# Exploring a minibinder's interface with a Rieske subunit

The target is the Rieske iron-sulfur subunit of the cytochrome bc1 complex from Propionibacteriaceae.

Target sequence: MPYDRRTLLFTTSLAVAAVGLSSCRASGPTEPDPSAEALSMPLAEVPVGGGVILTDDPYVVTQPTAGEVKAFSNVCTHQHCPLSRVDGSEIICDCHGSRFSITDGSVTNGPARDPLPSYPARVEGDTVHVN

Starting minibinder sequence: QFIKFAKNPKNVKKILNKYGKKIKILKKPFIYEDDEFVSIIYFAKDEDGKRYQLIFPYPNEDFYEDYEDYDERKVFLGIPIEKKELKRKQIKLQ

Predicted complex (target, then binder):
């Protein structure tokens, strides 16, 4: 009798897919590199309704509505290409055409399947703090 | 192994200097991992002040056979053309 958990998952894969329990947690990278340092930048550098891809840190910083900031990994979840730009409400990867929402990092156009990992971000006065 | 090679900044610096620029690594690398890949990410600048994001992706052990034709020596080099845009460049390691 197999006590291997992988064997159990095989035998119930069709029924488990209907349950969707594994889809309830965010797919893809879940944690920032613990060696990443905190970042501060002027809020004025983050376009409202858009965002900016940083060149010195592994982040995309977005401002979906005035005063509300978000931060995501700037690495595409498809095959780890660097993200190319923010265009309106989308973050664009030119490698294979993946796009992501500035609001929550969710995939808006494949081939990527997983959202961008999020990082803590907040506004204090006129300054954005990330991680 | 590729990960061990890429974690050593001396190896990365030798690669970048081979492409005709004296490159300064700005900070210690980040490790970025998902189910399919582990990547080591450096940020660097050259003497002209241009910025680079260097990504050394490697398929995870569980998915290596799914990527048999993957060239594990690929490097993605982001060179900003404008403040909000990166220019990708792939280089191969020896």

All structures and binding effects here are computed rather than measured, so they may be mistaken.

## The binder's strands and a nearby loop

Would you expect Q53K/E85A to loosen this binder's hold on the target?

Result: Yes, the predicted hold loosens. Binder Gln53 originally hydrogen-bonds to target Asn74, and binder Glu85 rests against target Arg85. The variant cannot be placed reliably, and either substitution could be responsible. The starting design remains the template, the best design so far, on which each new variant is built.

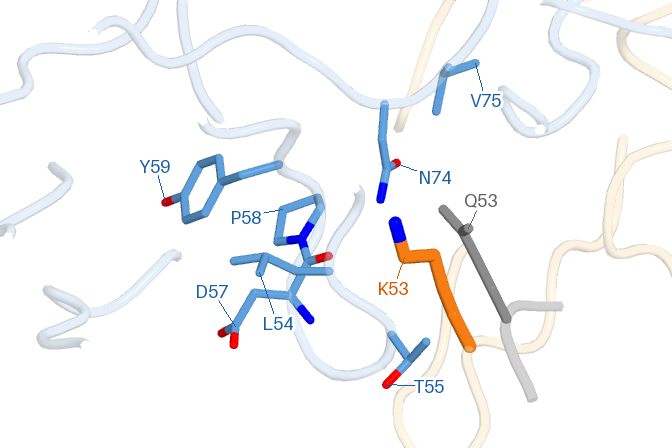
Q53K on the template's pose near target Leu54, Thr55 and Asn74, with the old side chain gray, the new one orange and target residues blue. In every panel, a dashed line is a polar contact in that particular model; the description keeps to bonds found in a majority of the models.

What would you expect P80G to do to binding strength, if anything?

Result: Probably nothing, as modelled, so the template stays. Binder Pro80 lies against target Thr55, whereas glycine makes no lasting contact. A backbone hydrogen bond between binder Leu86 and target Ser84 also disappears, suggesting that neither interaction is essential.

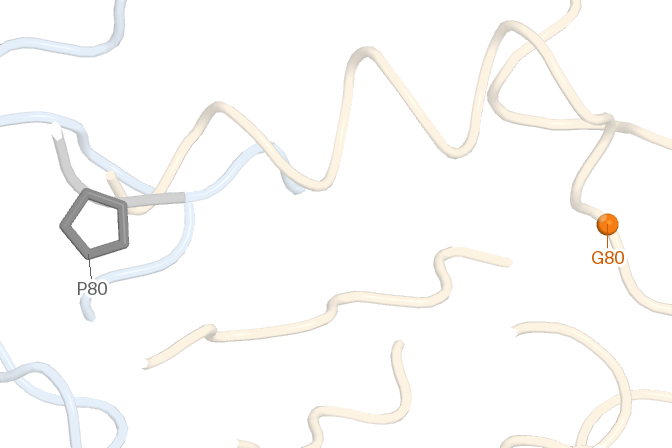
P80G, with the template laid onto the variant's pose and no target residue near enough to draw.

What is I31R/Y67N likely to do to binding?

Result: Likely diminish it, by prediction. Binder Ile31 only grazes target Asp33, as binder Tyr67 does target Gln79, yet the variant has no dependable pose. Such faint contacts do not explain the loss.

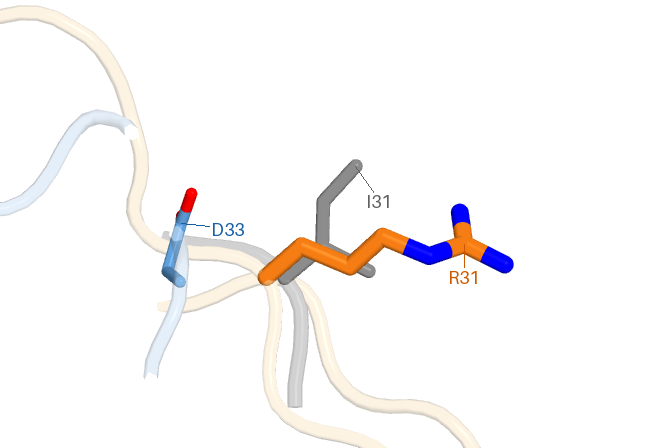
I31R on the template's pose, beside target Asp33.

What is your call on E33Y/L86I: keep, cut, or indifferent?

Result: Cut; predicted binding worsens. Binder Glu33 has no stable partner, while binder Leu86 touches target Ile53 and pairs with the backbone of target Ser84. The variant's placement is uncertain. Isoleucine branches closer to the backbone and might fit less well, but the new tyrosine could also matter.

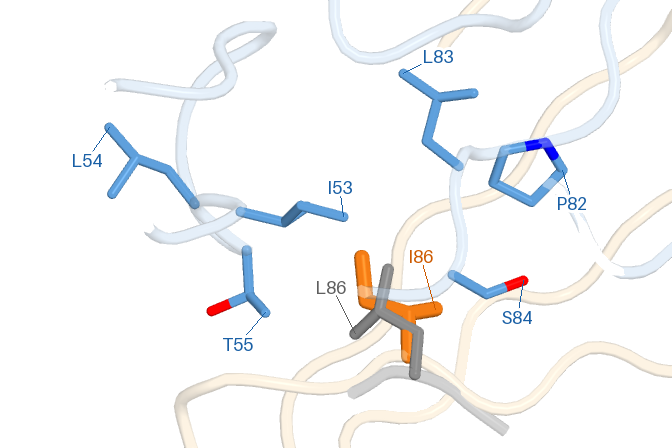
L86I among target residues including Ile53, Thr55 and Ser84.

## Around target Pro82 and Asn74

Would R88W strengthen the binder's grip?

Result: Yes, the modelled grip strengthens, and this variant becomes the template. Binder Arg88 leaned on target Cys95; tryptophan instead lies against target Pro82 and hydrogen-bonds to the backbone of target Leu83. An indole plausibly suits this spot by offering a flat face to proline along with a hydrogen-bond donor.

The pose also shifts. Binder Gln53 gains hydrogen bonds to the backbone of target Leu54 and Thr55, and binder Phe76 reaches target Cys95, while binder Leu86 loses its backbone bond to target Ser84. Some of the benefit may therefore arise away from the substitution.

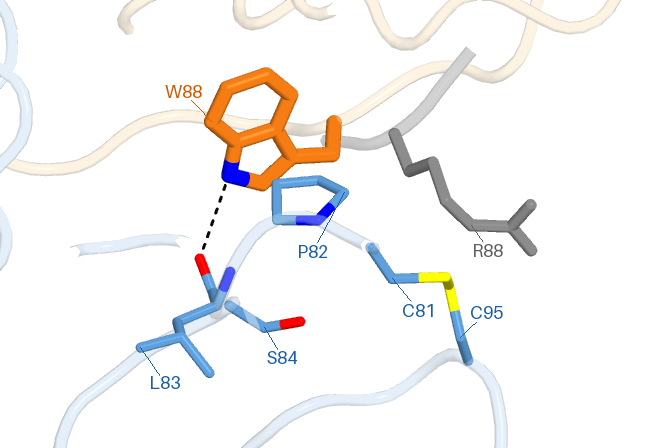
R88W beside target Pro82, Leu83 and Cys95.

Would you expect Q53R/W88R to loosen the hold?

Result: Yes, it is predicted to loosen greatly. No reliable pose emerges. The variant undoes the tryptophan gain and replaces binder Gln53, whose compact amide links target Leu54, Thr55 and Asn74. The reversal probably costs something, but the two shares cannot be separated.

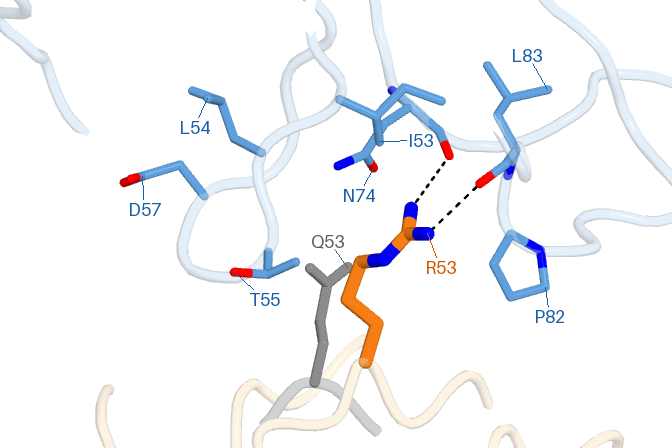
Q53R near target Leu54, Thr55 and Asn74.

What, if anything, should P57F do to the strength of binding?

Result: Probably weaken it severely, according to the prediction. Binder Pro57 just brushes target Gln79 and His80. With phenylalanine there, the binder has no convincing placement, perhaps because the ring needs more room than this site offers.

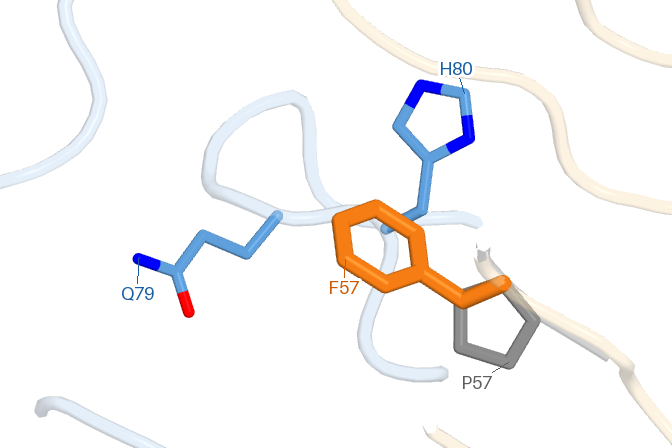
P57F on the template's pose, beside target Gln79 and His80.

How is F37W/Q53R likely to affect binding?

Result: Predicted binding diminishes. In a shifted pose, binder Trp37 retains phenylalanine's contacts with target Gln79 and His80 and adds a hydrogen bond to the backbone of target His78. Binder Arg53 still bonds to the backbone of target Leu54 and Thr55, but no longer to target Asn74. That missing link is a plausible cause, though neither substitution is tested alone.

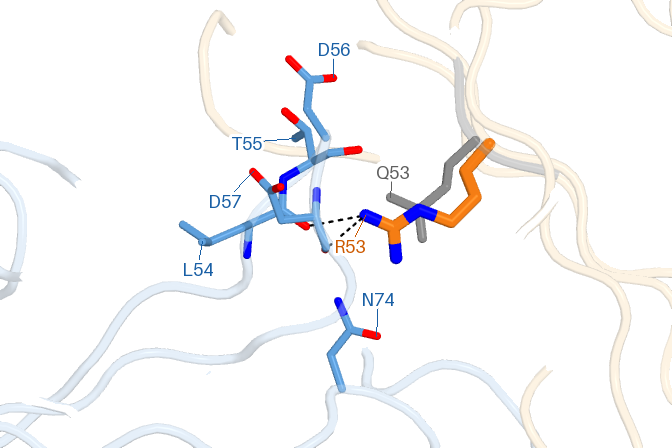
Q53R, with the template laid onto the variant's pose, near target Leu54, Thr55 and Asn74.

Keep, cut, or indifferent: where do you put F76P?

Result: Cut; computed binding worsens sharply. Binder Phe76 covers target Cys81, Pro82 and Cys95, and the variant cannot be positioned with confidence. Proline removes that aromatic cover and, lacking a backbone NH, may also disrupt the binder's fourth strand.

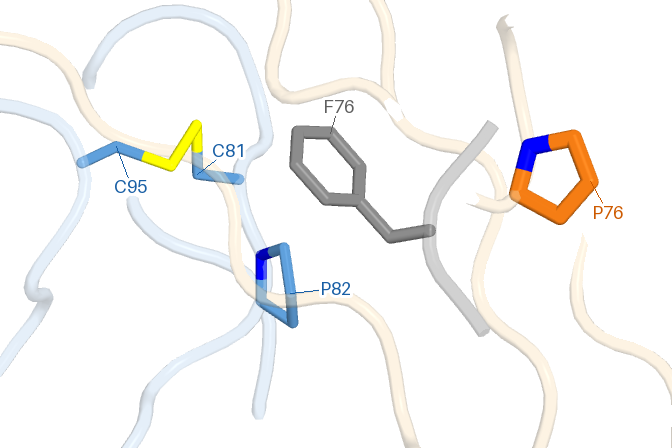
F76P on the template's pose, facing target Cys81, Pro82 and Cys95.

## The surface around target Val75 and His80

Would Y32F/F43Y strengthen how the binder grips the target?

Result: No, the predicted grip weakens. Binder Phe32 keeps tyrosine's contacts with target Val75, His80 and Pro117, exchanging target Arg6 for Ser73. Binder Tyr43 gains a hydrogen bond to the backbone of target Asp57 but leaves target Pro58.

As the pose shifts, binder Leu86 regains its bond to target Ser84, while binder Gln53 loses its bonds to target Leu54, Thr55 and Asn74. The new hydrogen bonds apparently do not repay the loss of that network.

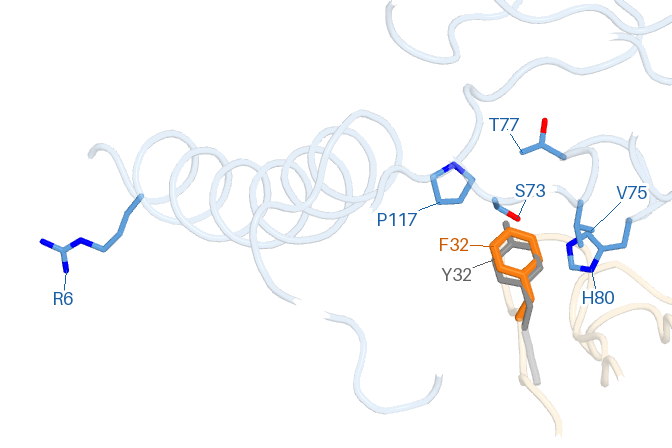
Y32F among target Ser73, Val75, His80 and Pro117.

Would you expect F37W/I55F to loosen the binder's hold?

Result: No, the modelled hold tightens, and both substitutions enter the template. Binder Trp37 sits against target Gln79 and His80, as phenylalanine did. Binder Phe55 reaches target Cys81 as well as Pro82, which isoleucine already touched, and binder Lys27 gains contact with target Glu37.

Larger aromatic faces may fill the interface better, although neither earns the credit alone. Since Trp37 is acceptable here, suspicion for the earlier F37W/Q53R loss falls more on the arginine.

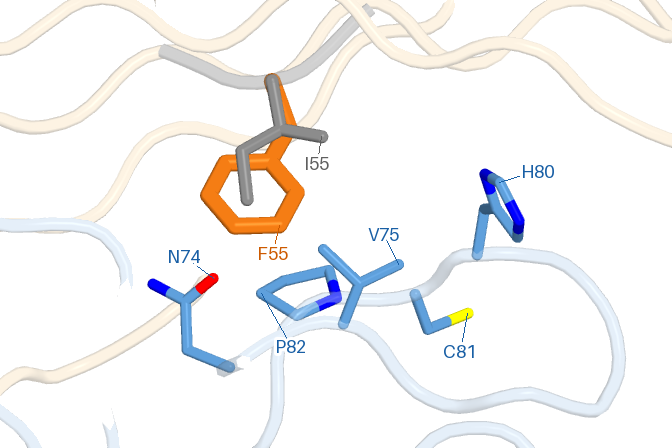
I55F near target Val75, Cys81 and Pro82.

What effect, if any, would you expect I31E/F55V to have on binding?

Result: A large weakening is predicted. Binder position 31 makes no lasting target contact before or after. At binder position 55, valine keeps target Pro82 but loses Cys81. The smaller side chain may leave a gap, although an effect of glutamate on the binder's fold or charge cannot be excluded.

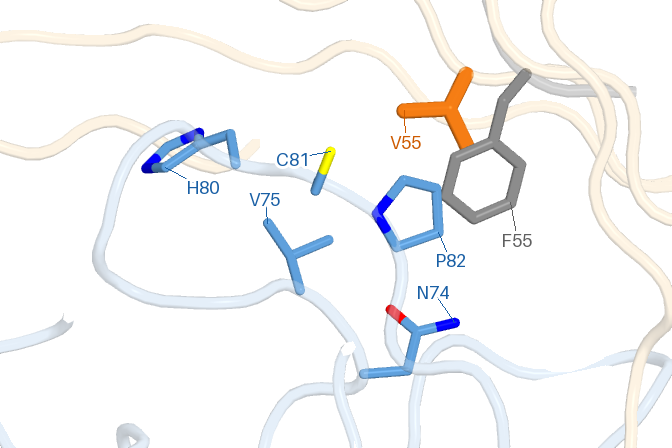
F55V near target Val75, Cys81 and Pro82.

What is P57T likely to do to binding?

Result: Likely enhance it, as computed, and Thr57 joins the template. Where proline only skimmed target Gln79 and His80, threonine settles against His80. Binder Phe55 trades target Cys81 for Val75, and binder Phe76 loses target Cys95, so those particular cysteine contacts seem dispensable.

Recall phenylalanine at this position. The contrast suggests room for a modest side chain, and threonine also generally suits a strand better than proline does.

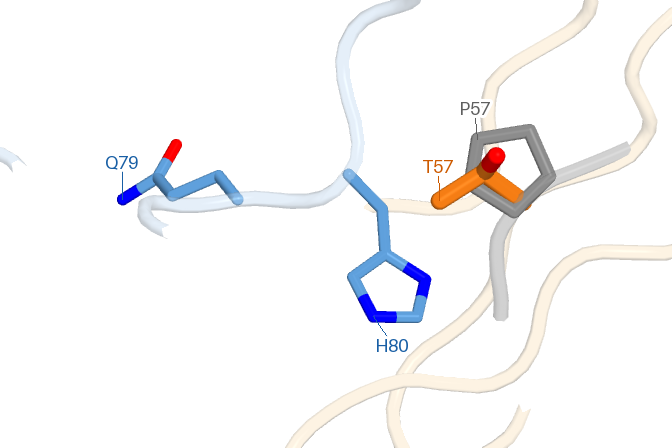
P57T, with the template laid onto the variant's pose, beside target Gln79 and His80.

## Target Thr55 to Pro58, and the His80 rim

What is your verdict on P80E/I81D: keep, cut, or indifferent?

Result: Keep; predicted binding improves, making this the template. Neither original residue holds a steady contact with the target. Afterwards, binder Glu80 merely grazes target Thr55, binder Asp81 has no regular partner, and a salt bridge between binder Lys84 and target Glu45 is gone. The contacts do not account for the gain.

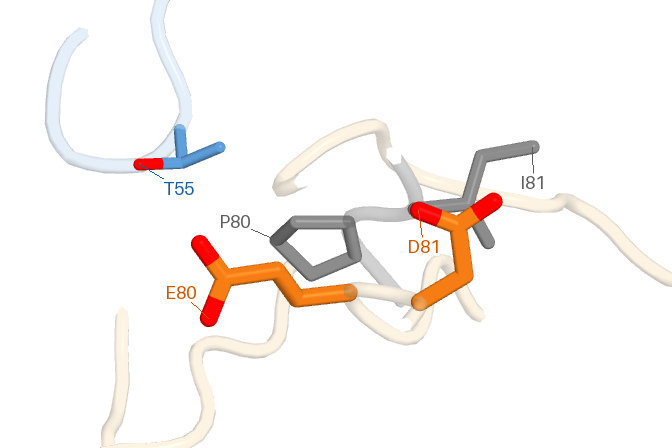
P80E/I81D with target Thr55.

Would V38A strengthen the grip?

Result: No, modelled binding stays roughly where it was, and the template is unchanged. Valine and alanine both scarcely reach target His80, which may be why trimming this side chain matters little. Binder Phe76 regains target Cys95 without evident benefit.

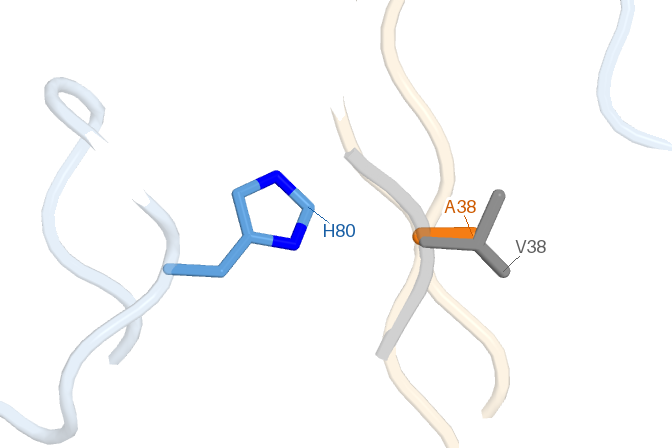
V38A, with the template laid onto the variant's pose, near target His80.

Do you expect D34S/F43L to loosen the hold?

Result: No, the predicted hold is about the same, so the template stays. Binder Ser34 preserves aspartate's hydrogen bond to target His80, though not its packing. Binder Leu43 keeps target Asp56 and Asp57 but loses Pro58.

Meanwhile, binder Gln53 adds a bond to the backbone of target Asp57 and stops packing against target Thr55, which binder Glu80 now meets more fully. These gains and losses may cancel.

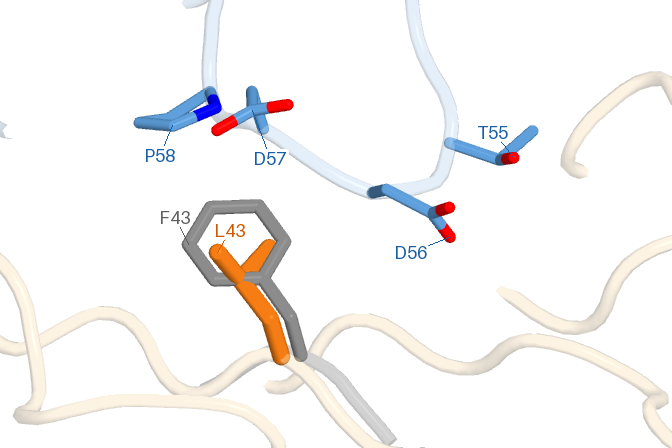
F43L beside target Thr55, Asp56, Asp57 and Pro58.

What would you expect D34E to do to binding strength, if anything?

Result: Probably nothing, by prediction, and the template keeps Asp34. Glutamate both touches and hydrogen-bonds to target His80, just as aspartate does. Together with the serine variant, this suggests that hydrogen-bonding side chains of several lengths can serve here.

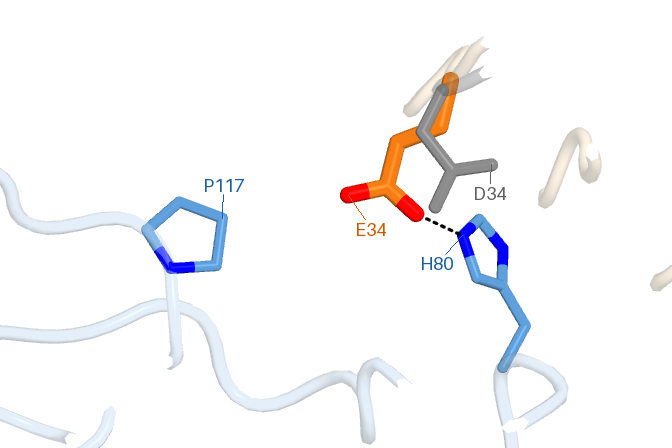
D34E, with the template laid onto the variant's pose, near target His80 and Pro117.

How is R51L likely to change binding?

Result: Computed binding diminishes, so the template keeps Arg51. This arginine lies along target Thr55 and Asp56 and forms a salt bridge with the latter. Leucine retains only the Thr55 contact, and binder Leu26 also loses touch with target Asp56. A nonpolar side chain seems a poor replacement for a positive charge facing this acidic loop.

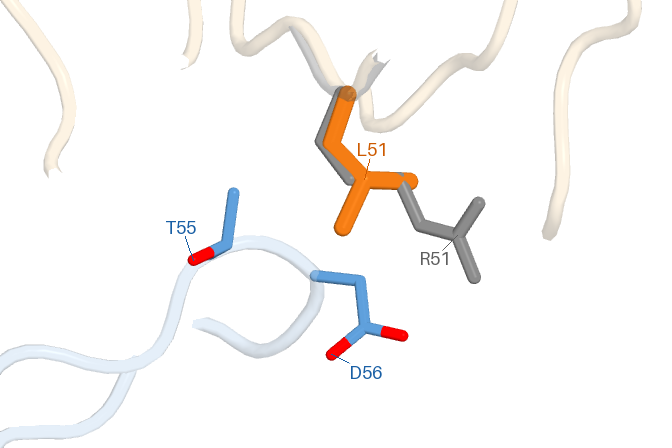
R51L beside target Thr55 and Asp56.

## The whole interface

The best design overall carries F37W/I55F/P57T/P80E/I81D/R88W. It is predicted to bind far better than the starting design, with a confidently modelled interface.

Final sequence: QFIKFAKNPKNVKKILNKYGKKIKILKKPFIYEDDEWVSIIYFAKDEDGKRYQLFFTYPNEDFYEDYEDYDERKVFLGIEDEKKELKWKQIKLQ

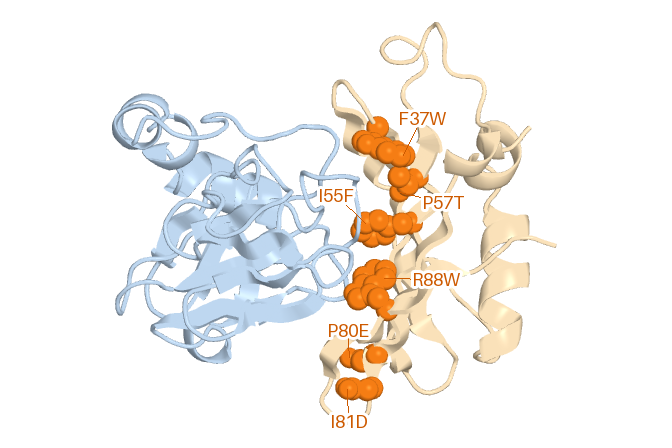
The final complex, with the target pale blue, the binder pale orange and side chains that differ from the start as orange spheres.

What, then, does this target want? The predictions favor aromatic cover over target Val75 and the loop from Gln79 to Pro82. Binder Phe55, Phe76 and Trp88 gather around target Pro82, while binder Tyr32 and Trp37 meet target His80. Single substitutions support Trp88 and Phe76; the evidence for the others comes from paired changes. Beside target His80, the predictions favor a compact threonine at binder position 57 and accept several hydrogen-bonding side chains at 34.

Along target Leu54 to Asp57, they favor matched polar groups. Binder Gln53 ties the target's backbone to its Asn74, and binder Arg51 pairs with target Asp56. Binder Lys27 forms salt bridges with target Glu37 and Asp57, though it is never varied. The acidic pair at binder positions 80 and 81 is also favored, for unclear reasons.

The predictions argue against proline at binder position 76, a bulky ring at 57 and leucine in place of the charge at 51. Less certainly, because each came with another substitution, they also discourage shrinking position 55 to valine or putting a long, positively charged side chain at 53.